# Substitutions in a minibinder against an XRE family regulator

The starting design is a 90-residue, three-helix minibinder against an XRE family transcriptional regulator from Eubacteriales. All structures and binding effects here are predicted by computer, not measured at the bench.

Target: MKIGKKIAEARKKKNLTQEQLAELMAVTRQTVSRWELNLAYPEMEKVVKLASLLKVSCDYLLNDDYESPTDGAESAGGPRNPVTRLLLAAKGRLVRMQFTDEADYDLYNKLCTIVEFDGMWMKVEYTKGKATESRLVPISAITSLKFEKEGK

Starting design: STPAERRLLRRLRRLMRRIEELMNEYDAFMAENPGAYDSPRERRMLTRAFAVYIEYQRTLVLLMAGGGPGAEERARRIRARMSEEARRRQ

Structure prediction before any mutation:
């Protein structure tokens, strides 16, 4: 099992130190070091969070047969990555969304602009009264999203 | 990894291939129709591709929950924690 090498490779490709990755993962630097040395194995929740933060597939991290961060279709941002292409096309666009029961109803039926993507979260902007407000939403909390026509 | 986890990994692979297929179609459509930005068809193609990406993201949360019996309820709790974290990051 070689998850430690793969974590280290993906971290370095993102120009992150072990301390910076540990901060993002809400763990100690020693924990990241132990993962990278194969002295500890991250639990599945940490594996999924690592994959998302480092922009690699869970298959890459978990499957010893994968040699490259691009294996399993999600890569570190190359122009052929289908997720990268989708997110670039979506950025700046107008959408309406619905959410799971645990989501914030203030965004239900709101016309929002997609501003940025951050791992498993999407940042949107919307007008509330005369002010522009922003909200970070978990993408997994969305039950429907529709791209809307921009200004007439 | 458990059989439930392997099933979820296979589903993630299928969803990624579907996103690639839809984005190849979108790119080909836009190359053939350079004026089609913000047309109804262009928006429908993006909506369809993004729906698959949402499913991919929801499947990631199921994997975080470990799959198997009770995974949907554990996934709901994980999403609730993510929503709370998102509000704190504001």
């Amino acid at each position: 099992m070689k998850i430690g090498k793969k974590i280290a490779e993906a971290r370095k490709k993102k120009n992150l130190t072990q301390e910076q990755l540990a901060e993002l993962m809400a763990v100690t630097r020693q924990t990241v070091s132990r993962w990278e040395l194969n002295l500890a194995y991250p639990e599945m929740e940490k594996v999924v969070k690592l994959a998302s933060l480092l922009k690699v597939s869970c298959d890459y991290l978990l499957n010893d047969d994968y040699e490259s961060p691009t294996d399993g279709a999600e890569s570190a941002g190359g122009p052929r990555n289908p997720v990268t292409r989708l997110l670039l096309a979506a950025k700046g666009r107008l959408v309406r969304m619905q959410f799971t029961d645990e989501a914030d109803y203030d965004l239900y039926n709101k016309l929002c602009t997609i501003v940025e993507f951050d791992g498993m979260w999407m940042k949107v902007e919307y007008t509330k009264g005369k002010a522009t407000e922003s909200r970070l939403v978990p993408i997994s909390a969305i039950t429907s999203l529709k791209f809307e026509k921009e200004g007439k | 990894s458990t059989p439930a986890e392997r099933r979820l990994l296979r589903r993630l692979r299928r969803l990624m291939r579907r996103i690639e297929e839809l984005m190849n179609e979108y790119d080909a459509f836009m190359a053939e129709n350079p004026g089609a930005y913000d047309s109804p068809r262009e928006r429908r193609m993006l909506t369809r591709a993004f729906a698959v990406y949402i499913e991919y993201q929801r499947t990631l949360v199921l994997l975080m929950a470990g799959g198997g019996p009770g995974a949907e309820e554990r996934a709901r709790r994980i999403r609730a924690r993510m929503s709370e974290e998102a509000r704190r990051r504001q």

Binder helix 1 runs past target Pro82, Arg85 and Leu86, and the following loop meets target Arg93 and Glu150. Helix 2 sets Phe50 and Tyr53 against a hydrophobic patch that includes target Leu86, Ile139 and Phe147. Helix 3 reaches target Glu102, Trp121 and Leu136. This is the first working design, the baseline for comparison.

## 1. L46Q + R58Q

Binder Leu46 rests on target Ala89 and Phe147, and Arg58 hydrogen-bonds to the backbone of target Ser140. Predicted binding is about the same. Gln46 keeps both neighbours and adds a hydrogen bond to Ala89's backbone, while Gln58 bonds to target Ile142's backbone instead. The amides may replace what is lost.

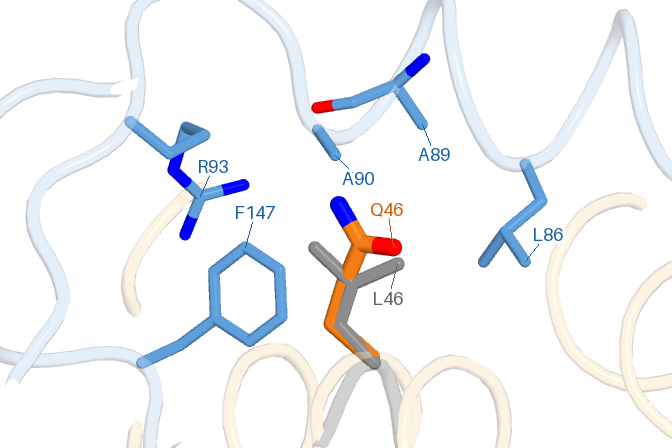
L46Q, with the old side chain gray, the new one orange, and target residues including Ala89 and Phe147 blue. Each close-up shows one of several predicted models, with close polar atoms joined by dashes; some don't hold up in repeat predictions, and the text doesn't count them.

## 2. M23A + A86V

Binder Met23 lies against target Arg85 and Leu86, and Ala86 against target Leu136. The pair is expected to make little difference. Ala23 reaches only target Pro82, and Val86 has no lasting contact, suggesting that the original packing is dispensable.

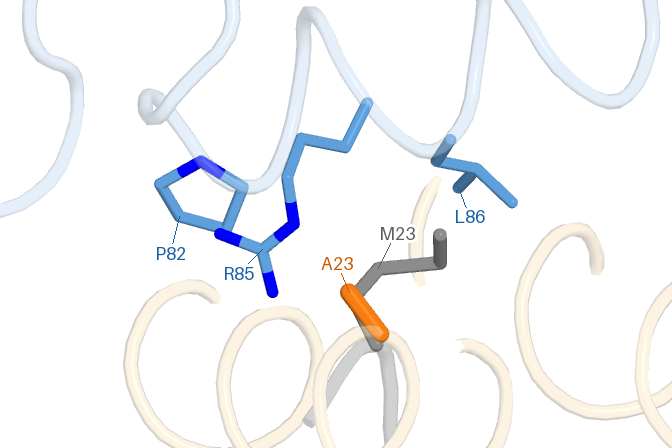
M23A beside target Pro82, Arg85 and Leu86.

## 3. D38Q + A80Y

Binder Asp38 forms a salt bridge with target Arg93 but sits near the like-charged target Glu150. Ala80 touches target Glu102. No clear change is predicted. Gln38 keeps a hydrogen bond to Glu150's backbone, and Tyr80 gains no new partner. Neutralizing position 38 removes both an attraction and a repulsion, which may cancel.

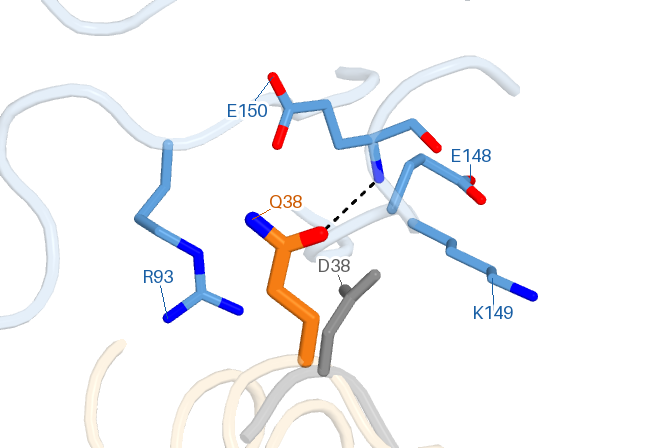
D38Q near target Arg93, Lys149 and Glu150.

## 4. L9F + L46Y

Binder Leu9 contacts target Cys58 and Leu62, and Leu46 contacts target Ala89 and Phe147. The design is predicted to bind about as tightly. Phe9 adds target Asp59, and Tyr46 hydrogen-bonds to the backbones of target Leu86 and Ala90. The binder's Asp38 salt bridge and Thr47 hydrogen bond disappear, possibly offsetting these additions.

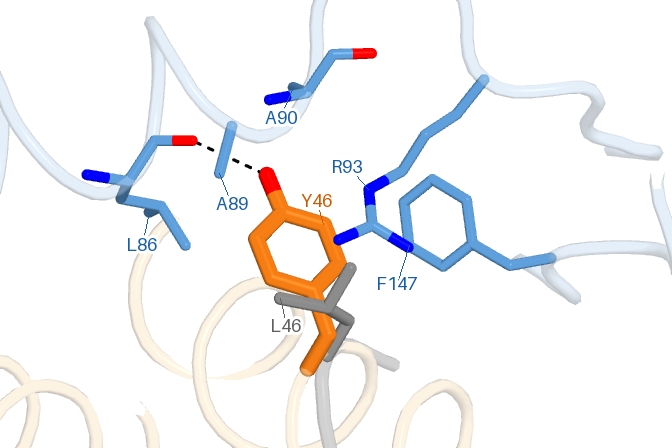
L46Y among target Leu86, Ala89, Ala90, Arg93 and Phe147.

## 5. E5Q + Y37E

Binder Glu5 touches target Met44. Tyr37 lies against target Arg93 and hydrogen-bonds to target Glu150. Predicted binding holds level. Gln5 only grazes Met44, and Glu37 finds no steady partner, perhaps because a carboxylate is poorly suited to Glu150's neighbourhood.

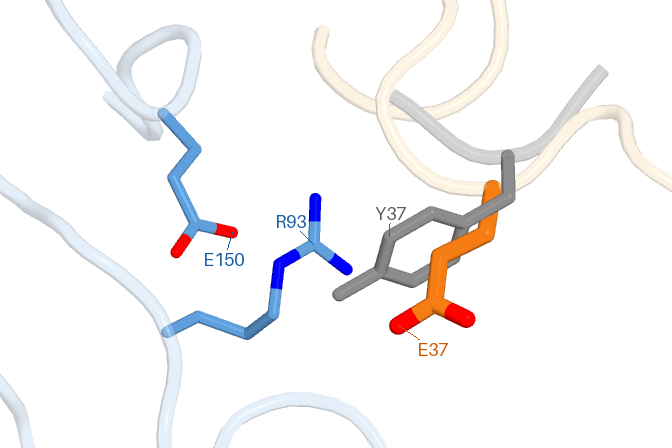
Y37E near target Arg93 and Glu150.

## 6. Y26F + A86G

Binder Tyr26 leans on target Ala89, and Ala86 on target Leu136. These substitutions are expected neither to help nor to hurt. Both replacements make only glancing contact, so the hydroxyl and methyl groups removed probably contribute little.

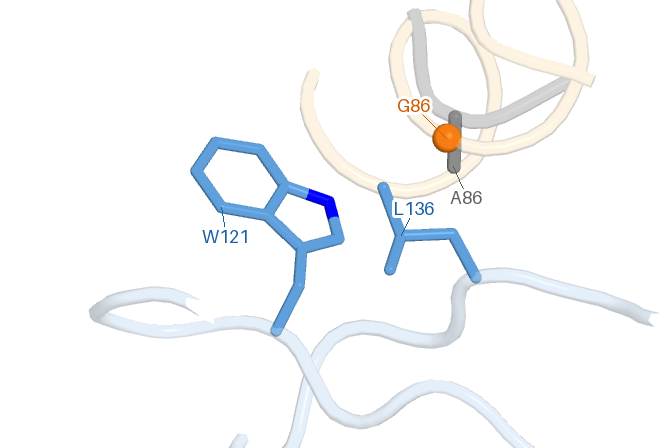
A86G beside target Trp121 and Leu136.

## 7. R43V + R89K

Binder Arg43 stretches along target Phe147, Glu148 and Lys149. Arg89 pairs with target Asp118 and touches target Trp121 and Leu136. The prediction hardly moves. Val43 retains only Phe147, and Lys89 only Leu136. New hydrogen bonds from binder Tyr37 and Asp38 may compensate, although Asp38 loses its salt bridge.

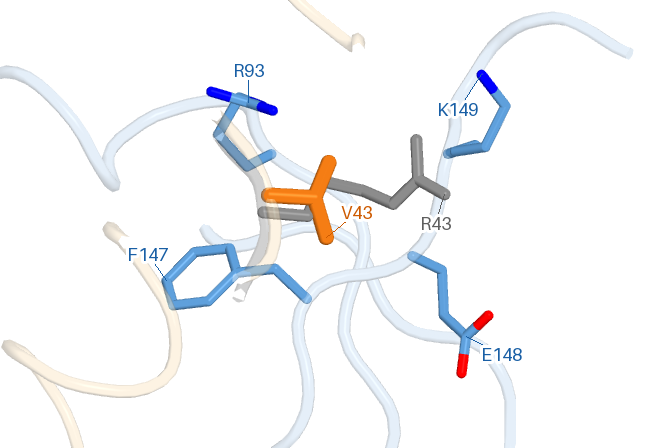
R43V beside target Phe147, Glu148 and Lys149.

## 8. R79A + E85Q

Binder Arg79 forms a salt bridge with target Glu102 and touches target Ser140, while Glu85 rests on target Trp121. Neither gain nor loss is predicted. Ala79 loses both partners, and Gln85 merely brushes Trp121. The salt bridge may be worth little, as is common where water competes for charges.

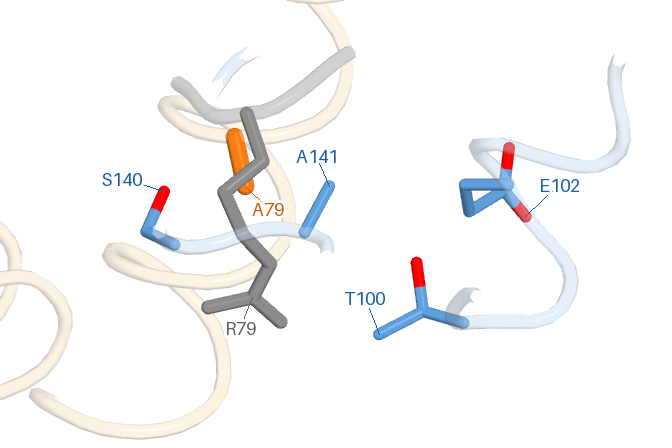
R79A near target Glu102 and Ser140.

## 9. A49V + R79K

Binder Ala49 scarcely reaches target Leu86, and Arg79 pairs with target Glu102. Expected binding stays similar. Val49 now packs against Leu86, while Lys79 touches target Ser140 without forming the salt bridge. As with alanine at 79, that bridge appears optional.

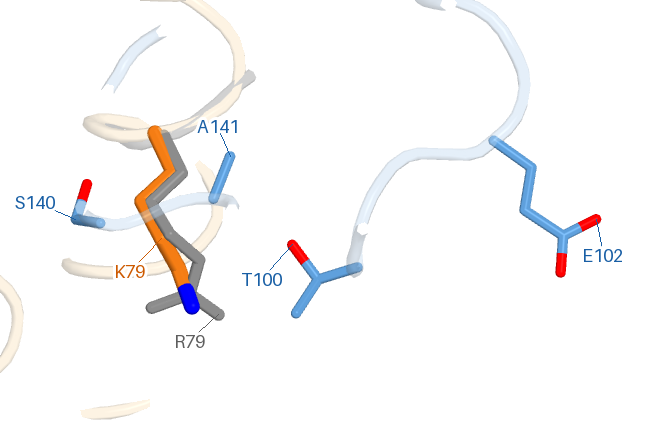
R79K near target Glu102 and Ser140.

## 10. E20Q + Q90L

Binder Glu20 sits on target Pro82, and the terminal Gln90 on target Arg135. Predicted affinity is essentially unchanged. Gln20 keeps its contact, and Leu90 adds target Leu136, though packing at a potentially mobile chain end may offer little. The starting sequence remains the working design.

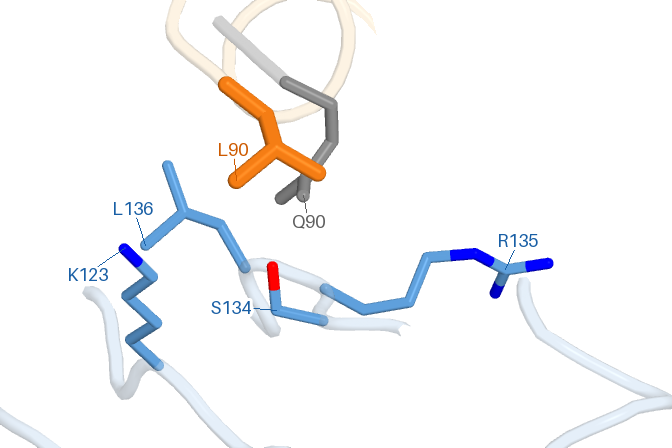
Q90L beside target Arg135 and Leu136.

## 11. E42W + Y56E

In helix 2, binder Glu42 forms a salt bridge with target Arg93, while Tyr56 has no consistent target contact. The result is a predicted gain, and this becomes the working design.

Trp42 lies against Arg93, and Glu56 just reaches target Asp59. Helix 1 also changes partners: Leu9 leaves target Cys58 and Leu62, Arg13 loses its salt bridge to Asp59, and Met16 and Ile19 gain target Tyr66 and Val83, respectively. An aromatic ring against arginine can be favorable, but the altered seating could matter too, and neither substitution can be credited alone.

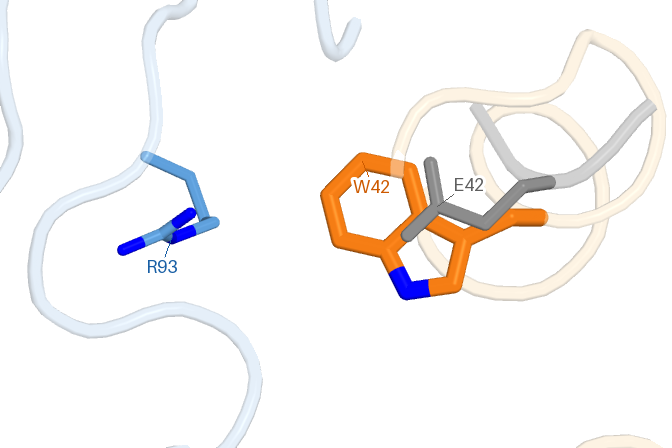
E42W beside target Arg93.

## 12. M82T + R89L

Binder Met82 contacts target Met120, Trp121 and Pro138, with a backbone hydrogen bond to Trp121. Arg89 pairs with target Asp118. Predicted binding is comparable to the working design's. Thr82 loses Met120 and the hydrogen bond, and Leu89 has no stable contact. This end of helix 3 seems tolerant of lost interactions.

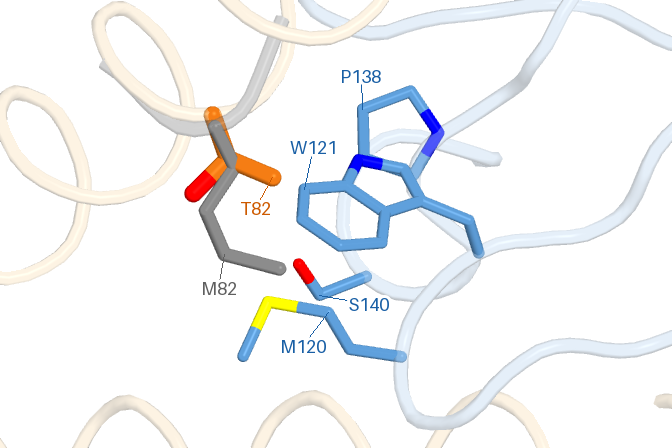
M82T among target Met120, Trp121 and Pro138.

## 13. F50I + E85R

Binder Phe50 nestles among target Leu86, Ala90, Phe117, Leu145 and Phe147, and Glu85 touches target Trp121. The pair has no clear predicted effect. Ile50 retains Leu86, Leu145 and Phe147, while Arg85 of the binder loses its target contact. A smaller hydrophobic side chain may cover enough of this patch.

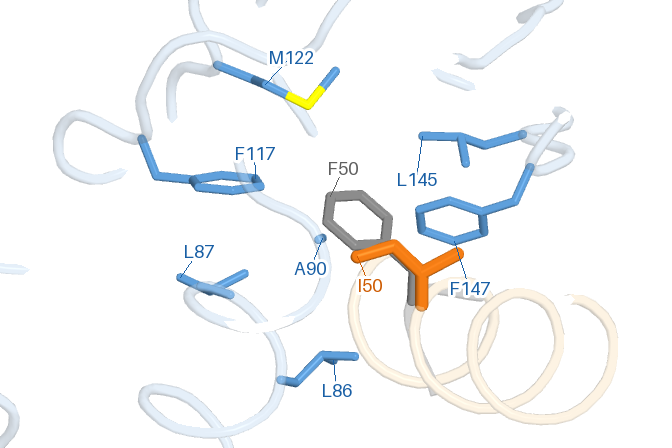
F50I among target Leu86, Phe117, Leu145 and Phe147.

## 14. V61S + A86M

Binder Val61 skims target Met120 and Ser140, and Ala86 touches target Leu136. Binding is expected to stay level. Ser61 remains marginal, while Met86 adds target Trp121. With glycine, valine and methionine all tolerated in their respective pairs, size at position 86 appears unimportant.

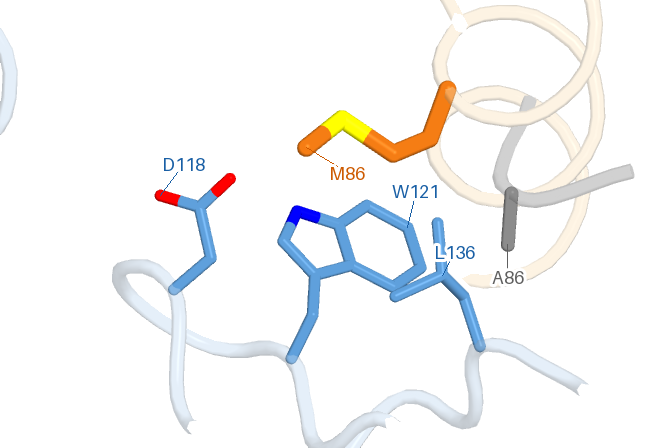
A86M beside target Trp121 and Leu136.

## 15. W42E + Q57H

Binder Trp42 rests on target Arg93, and Gln57 lies among target Met120, Ile139 and Ser140. This design is predicted to bind more tightly and becomes the working design, retaining Y56E.

The restored Glu42 and binder Asp38 both form salt bridges with Arg93. His57 keeps glutamine's neighbours, and binder Phe50 gains target Met122. Histidine's flat, polar ring may suit this partly hydrophobic site, but its effect cannot be separated from the recovered charge pairing. Tryptophan at 42 is evidently not required for a predicted gain.

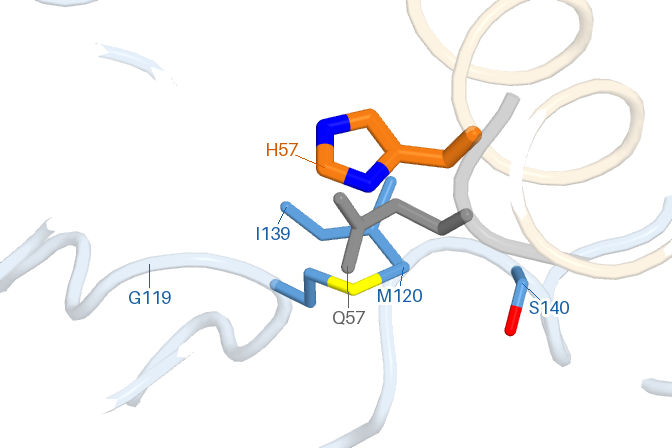
Q57H among target Met120, Ile139 and Ser140.

## 16. D27T + E85R

Binder Asp27 forms a salt bridge with target Arg85, and binder Glu85 touches target Trp121. Predicted binding shows no real shift. Thr27 hydrogen-bonds to the same arginine, perhaps an adequate replacement, while the binder's new Arg85 again lacks a steady partner. The working design stands.

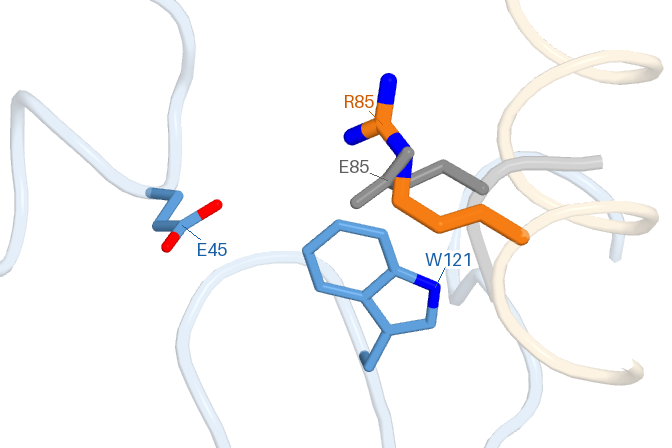
E85R with target Glu45 and Trp121.

## What the predictions favor

The best design comes from step 15 and differs from the start by Y56E + Q57H. It is predicted to bind more tightly than the start, with a confidently modelled interface.

Final design: STPAERRLLRRLRRLMRRIEELMNEYDAFMAENPGAYDSPRERRMLTRAFAVYIEEHRTLVLLMAGGGPGAEERARRIRARMSEEARRRQ

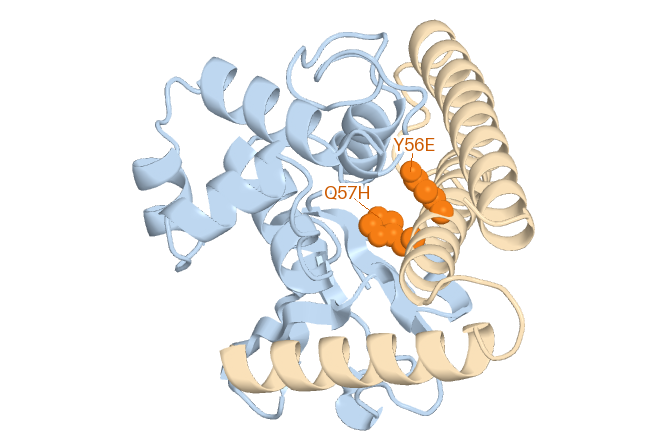
The final complex, with the target pale blue, the binder pale orange and the changed side chains as orange spheres.

The predictions favor an interface centred on binder helix 2. Position 50 suits a hydrophobic side chain against target Leu86, Leu145 and Phe147, with isoleucine tolerated in place of phenylalanine. Binder Tyr53 and Ile54 extend that packing to target Ile139 and Ile142, though neither is varied here. Glu56 and His57 are favored together, without separate evidence for either, and Glu56's own contacts do not explain a benefit.

Around this core, the best model places acidic side chains at binder positions 38 and 42 against target Arg93, and at 27 against target Arg85. Neutral polar replacements at 27 and 38 are tolerated.

No tested pair is a clear predicted loss, so the evidence on what to avoid concerns unproductive changes. Extra bulk at binder positions 9, 46, 80 or 86 brings no predicted gain in the pairs tried, and binder Glu37 and Arg85 find no steady partners. The predictions favor keeping helix 2's hydrophobic packing and nearby charge pairs over adding contacts at the edges.